Engineering an antibody Fv against a DUF3303 protein

A helical glutamate, ringed by antibody side chains, marked one end of an acidic site on the target, a DUF3303 domain-containing protein. Every structure here was computed, and every verdict on binding came from a prediction rather than a measurement.

Target sequence: MPYLLVNIYFPPHKGQEIGKKTLEVFQKFPEDPSIAKRVLQGAVMRTKNGILSMSVSEIPEGKLEEAIDRTNELLDAFSEIEGVNAEVLTVATLVEAMEMIGLKMPS

Starting Fv: VH: QVQLVQSGAEVKKPGASVKVSCKASGYTFDTAYDHWVRQAPGQGLEWMGRIFLLLGTAKYAPRLQDRVTMTRDTSTSTVYMELSSLRSEDTAVYYCARGTSFYILAYWGQGTTVTVSS VL: DVVMTQSPLSLPVTLGQPASISCKSSQSLVNRNGSNSLHWFQQRPGQSPRRLIYKASNRDSGVPDRFSGSGSGTDFTLKISRVEAEDVGVYYCMQSLQFPLTFGQGTRLEIK

Structure prediction before any mutation:
């Protein structure tokens, strides 16, 4: 089923503030695998547009809107930090992408 | 950059329906929400509901839920709001607005005037 | 429904002078993250609403420094430090804590 990709971009000098907020969010929104199962949590890299924190979750069938609503609630915690930008994306697997064009991956 | 362009003004009789469109330009649909807000002449703003663009699911204000329907057409990047059983008090400017948690009602269409007269 | 009450409803101001608009909610707007789910909009004559302030105190991009928001919980204030001619219009607060989203009645700002 689909994956949900969450990207948070922030200025390097906000790293401490982002880190502290992340710990608060983690406490308030513990993982609920019935809505979104963590695959990758907060992988960090420097980009030319600031620091990127990337997270990936696997979404159970029929849970995509609920997962996105919950994700938007989580991201709300970061909205007051100056220079923060976030995006929520749905991502197809290779299997799903191949099926969309009528091709079938080996199981 | 998001631009929201709405359909033109409408004049309707009581008991009819109206369907207002809102076309987003400059990008494809994503995980955003389109909201509809109306404003009667000389009055304030009333939230009508919102639609989740990716799945086409909607949530409506309780006062209007029996008469309002929101839909989208992903092939044309267009959202629709239909209000049925029109009454004179439904005379208003109808706005579409886009928002996510970071961008609650950050982008607004130009508004569509709907006049309901007998 | 969360009731949003603005005062004053009509605000004549001398050009160059400060203006202050109050917004009170029928319940706390503090969300689960500790943030205030309260936003301010400006509607100039004949135009669509425009968001000025989000989350009580955060200015949107392109909004002049003379606009500021403050408050927490149930009591919020929008201030304009020096009113300019282009500030004429109606100002609304709105809560986003729960559905339905609800607006204050609006405050009409006019130059006297």

HC and LC denote the binder's heavy and light chains, each numbered sequentially rather than by an antibody scheme. Initially the HC met that glutamate, target E65, and nearby hydrophobic residues, while the LC faced target E73, D76 and E80. Each round mutated the working design, the best so far, and was compared with it.

Round 1 combined HC F52L, L54V and S101L with LC S35H. HC F52 had rested on target E65 and I68, HC L54 on target L64, and HC S101 had grazed target N72 and L75; LC S35 had hydrogen-bonded to target E80. The result was a predicted improvement, and all four were kept. HC L101 packed against target N72, L75, A86 and V88, and LC H35 bonded to both target D76 and E80. The larger side chains probably filled gaps, though no mutation was tested alone.

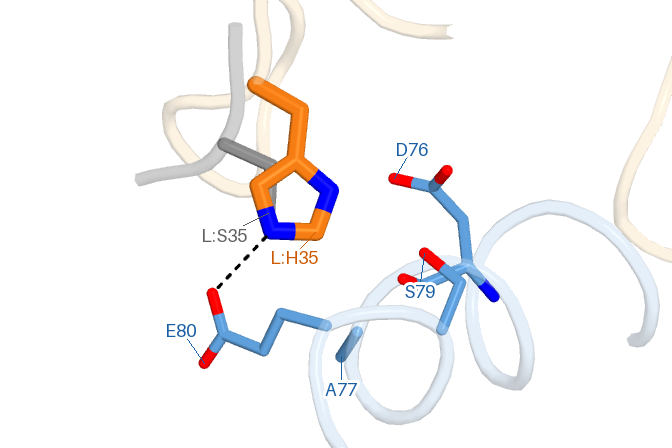
LC S35H is shown with the old side chain gray, the new one orange, and target D76, A77, S79 and E80 blue. These views use one predicted model apiece and draw its polar contacts as dashes; the text goes by what most predictions agree on, which may be fewer bonds.

Round 2 made HC L55D in CDR-H2, where leucine had touched target L64 and E65. The change seemed to help predicted binding and was kept. The aspartate touched only target L64, while HC R50 gained a salt bridge to target D69. Removing leucine from beside a charged group may have let the loop settle better.

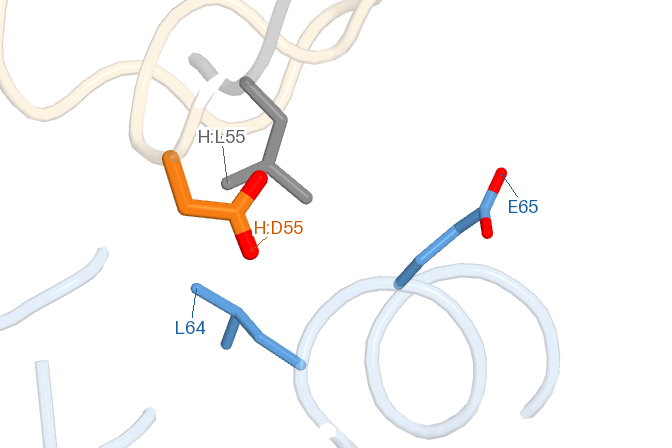
HC L55D is shown beside target L64 and E65.

Round 3 made HC R50I, replacing the arginine paired with target E65 and D69. With this mutation, the Fv was predicted to bind far worse. No reliable pose emerged, but isoleucine cannot form salt bridges, and their loss was the likely cause.

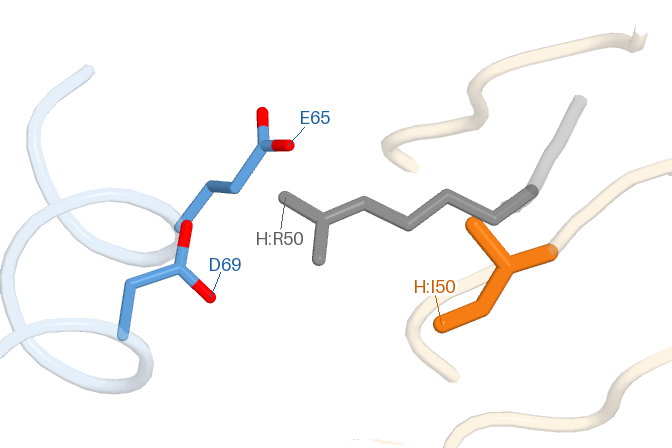
HC R50I is shown with target E65 and D69.

Round 4 made LC N33F and H35A in CDR-L1. The asparagine had hydrogen-bonded to target D76 and the E73 backbone, the histidine to target D76 and E80. With both mutations present, the modelled hold loosened. Phenylalanine reached target V25, F29, E73 and L74, and alanine touched target D76, but packing apparently could not repay the lost hydrogen bonds.

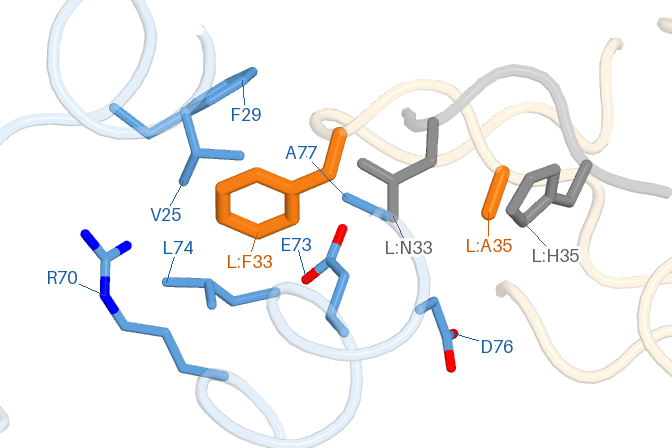
LC N33F and H35A are shown with target V25, F29, E73, L74 and D76.

Round 5 paired HC F29N and K59R, at positions that had only brushed target L89 and E65, respectively. The prediction was an advance on the working design, and both were retained. HC N29 stayed peripheral, while HC R59 formed a salt bridge with target E65, a plausible but unisolated source of the gain.

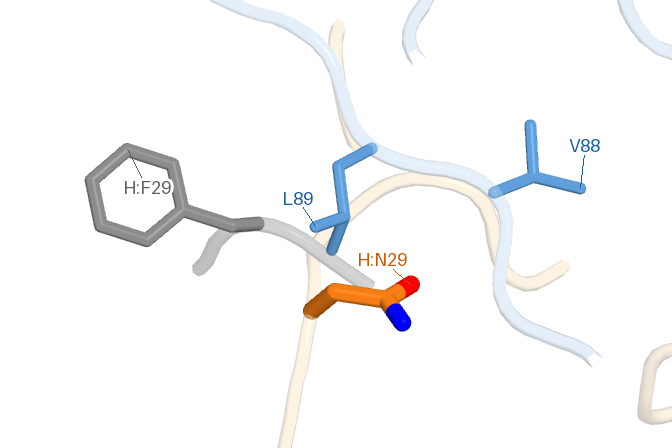
HC F29N is shown near target V88 and L89, with the old binder laid onto the new pose.

Round 6 tried HC L52R and R59Y. The leucine had lain against target E65 and I68, and the arginine had paired with target E65. These changes appeared to hurt predicted binding badly. The complex could not be modelled with confidence, so a misplaced charge and a lost salt bridge were only possible explanations.

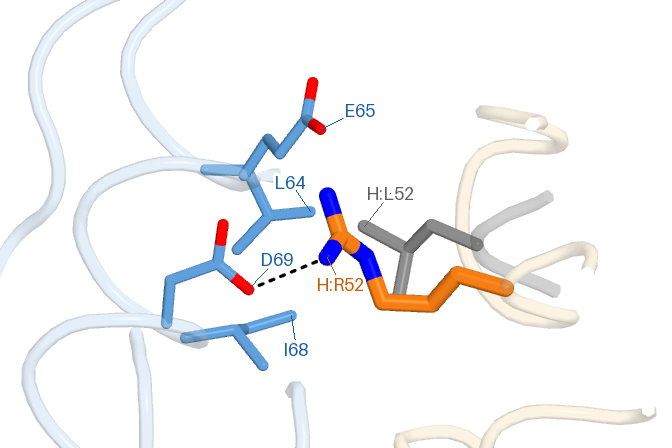
HC L52R is shown with target L64, E65, I68 and D69.

Round 7 made LC R32Y and H35R. The arginine had touched target K28 and F29 and paired with target E73; the histidine had bonded to target D76 and E80. So mutated, the Fv was expected to bind far worse. LC R35 formed salt bridges with target D76 and E80, but LC Y32 had none to target E73, and LC K55 lost its bond to target S79. The new ion pairs seemingly could not offset those losses.

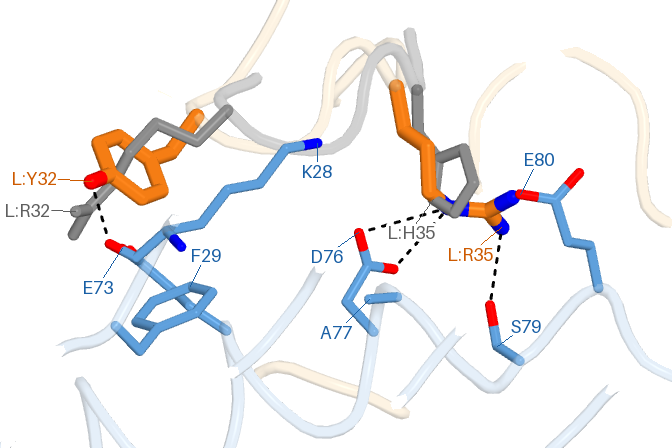
LC R32Y and H35R are shown with target K28, F29, E73, D76 and E80.

Round 8 made HC Y33F in CDR-H1, where tyrosine had contacted target E65 and I68 and hydrogen-bonded to target D69. With phenylalanine present, the predicted grip held about steady, and tyrosine stayed. The ring kept its packing without the hydrogen bond, suggesting that the hydroxyl contributed little.

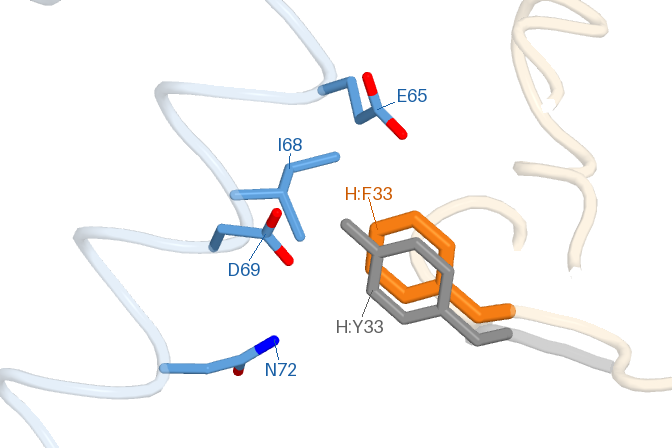
HC Y33F is shown with target E65, I68, D69 and N72.

Round 9 combined HC N29S and D55L. The asparagine had skimmed target V88 and L89, and the aspartate had touched target L64. The computed outcome was a regression. Serine bonded to the target V88 backbone, but leucine again covered target E65, and HC R59 lost its salt bridge there. Leucine may have obstructed the arginine.

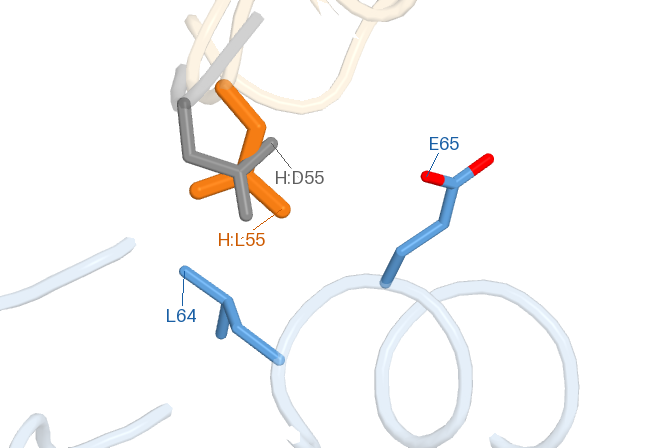
HC D55L is shown beside target L64 and E65.

Round 10 made HC Y33T and T57R, replacing the ring beside target E65, I68 and D69 and a threonine against target E65. The pair seemed to hurt modelled binding. HC R57 gained a salt bridge to target E65, but HC T33 made no lasting contact. The lost ring probably outweighed the added charge.

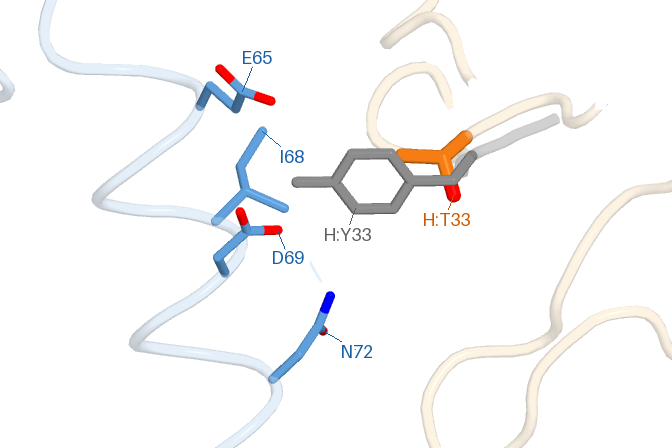
HC Y33T is shown with target E65, I68, D69 and N72.

Round 11 made HC L52F and L101N. The first leucine had touched target E65 and I68, and the second, in CDR-H3, target N72, L75, A86 and V88. Once both were replaced, predicted binding was far weaker. HC F52 kept that position's contacts and added target L64, whereas HC N101 scarcely reached target N72. Uncovering the hydrophobic patch was the likelier cause.

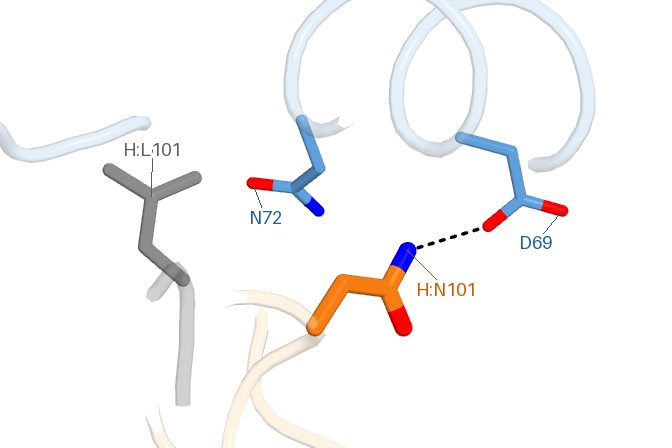
HC L101N is shown near target D69 and N72, with the old binder laid onto the new pose.

Round 12 made HC G99S, at a CDR-H3 position without stable target contact. With serine in place, the computed hold was essentially unchanged, and glycine stayed. Serine did not engage the target either, which probably explained the indifference.

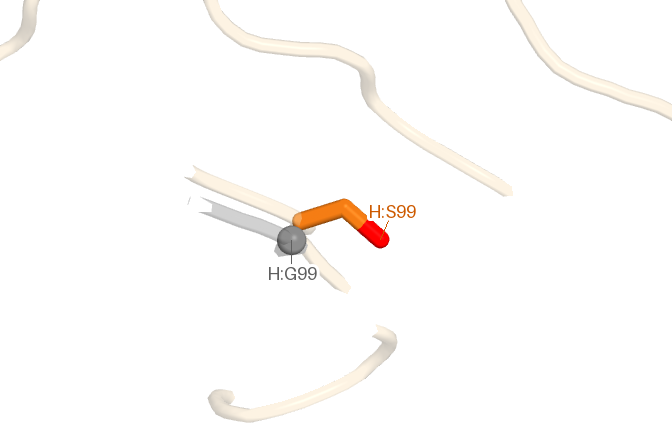
HC G99S is shown with no target residue near enough to draw.

Round 13 combined HC Y33R, D55L and R59K with LC S37Y. The tyrosine had contacted target E65, I68 and D69, the aspartate target L64, and the arginine target E65; the serine had no regular partner. The prediction was a step backward. HC R33 paired with target D69 and LC Y37 bonded to target D76, but HC R50 lost its bridge to target D69 and HC K59 lacked steady contact. The new interactions may have been a poor trade.

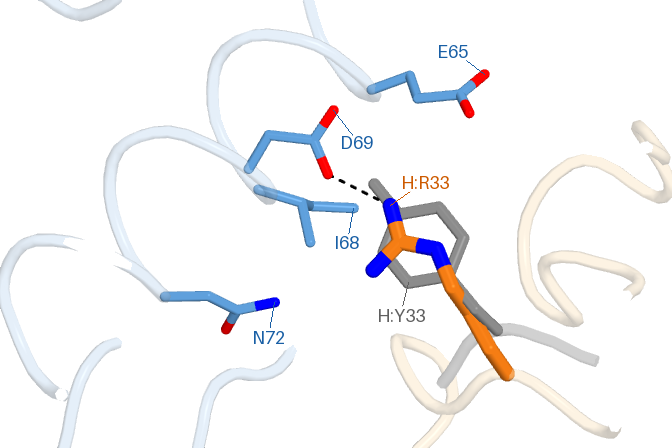
HC Y33R is shown with target E65, I68, D69 and N72.

Round 14 paired HC Y33R with D55Q, again replacing the ring by target E65, I68 and D69 and the aspartate by target L64. This combination seemed to damage predicted binding severely. Arginine bonded to target N72 and glutamine to target V88 and T90, while HC T31 lost its packing and its bond to the target V88 backbone. The HC loops had apparently slipped across the site.

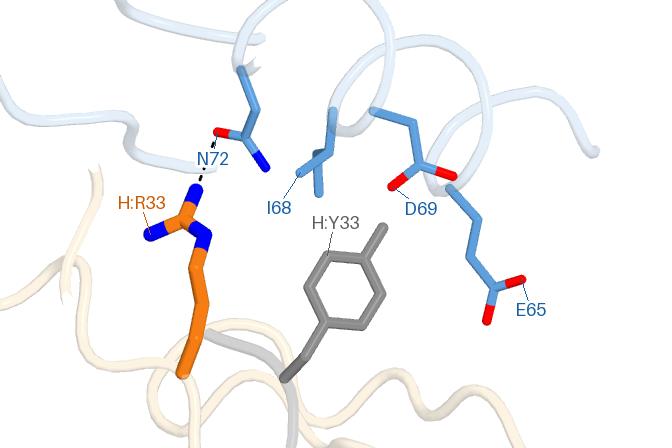
HC Y33R is shown among target E65, I68, D69 and N72.

Round 15 replaced the same ring through HC Y33R, adding LC Q98E at a CDR-L3 position with no persistent contact. Given these mutations, the Fv was expected to bind worse. HC R33 paired with target D69 and bonded to the target E65 backbone, while LC E98 stayed unengaged. Lost ring packing was again the suspect, although HC Y33R was never tested alone.

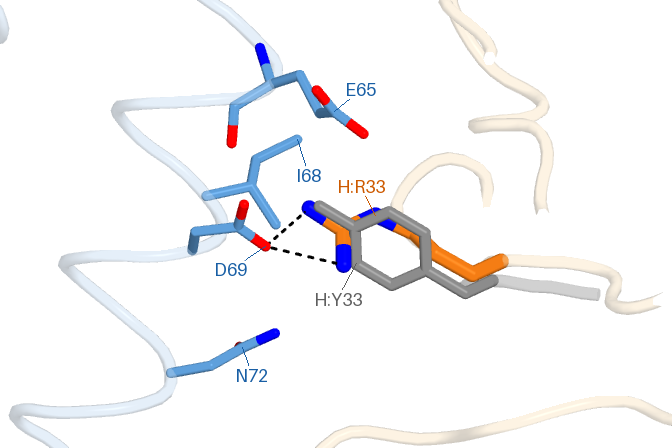
HC Y33R is shown beside target E65, I68, D69 and N72.

Round 16 made HC T100Q and LC F99L, replacing CDR3 residues that lacked steady target contact. With both present, the predicted hold tightened, and they were kept. HC Q100 only grazed target N72 and V88, LC L99 remained unengaged, and LC H35 regained a bond to the target D76 backbone. These contacts did not clearly explain the gain.

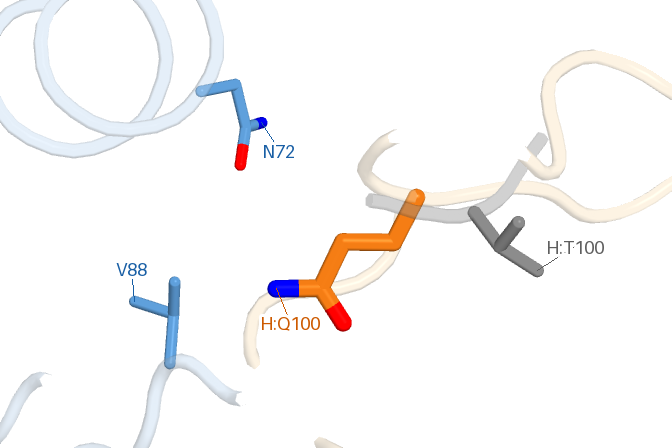
HC T100Q is shown near target N72 and V88.

That design was the best overall, carrying HC F29N, F52L, L54V, L55D, K59R, T100Q and S101L with LC S35H and F99L. It was predicted to bind far better than the starting Fv, with moderate confidence in the modelled interface.

Final Fv: VH: QVQLVQSGAEVKKPGASVKVSCKASGYTNDTAYDHWVRQAPGQGLEWMGRILLVDGTARYAPRLQDRVTMTRDTSTSTVYMELSSLRSEDTAVYYCARGQLFYILAYWGQGTTVTVSS VL: DVVMTQSPLSLPVTLGQPASISCKSSQSLVNRNGHNSLHWFQQRPGQSPRRLIYKASNRDSGVPDRFSGSGSGTDFTLKISRVEAEDVGVYYCMQSLQLPLTFGQGTRLEIK

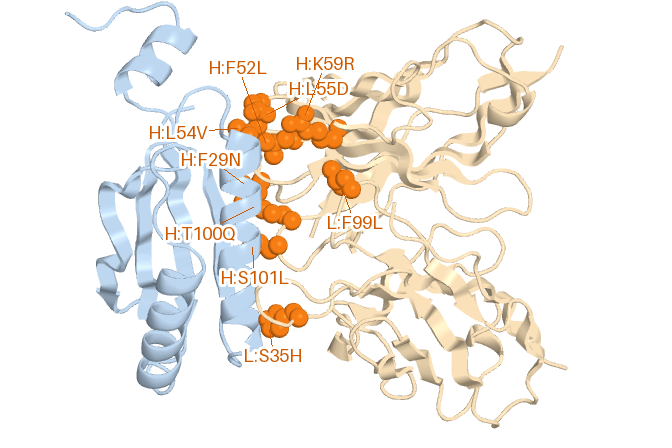
The final complex is shown with the target pale blue, the binder pale orange and the mutated side chains as orange spheres.

The predictions favored a binder that met the target's acids with well-placed partners and covered the hydrophobic surface beside them. On the HC, that meant arginines at 50 and 59 for target E65, the former also serving target D69, and an aromatic ring at 33, with or without a hydroxyl. It also meant nonpolar side chains at HC 52 against target I68 and at HC 101 and 102 around target L75, with HC T31 bonded to the target V88 backbone. On the LC, the favored designs had arginine at 32 for target E73 and hydrogen-bonding side chains at 31, 33 and 35 around target D76 and E80. The predictions argued against removing HC R50, placing leucine at HC 55, putting a small polar residue at HC 101, or giving up established contacts for new salt bridges simply because the site was acidic.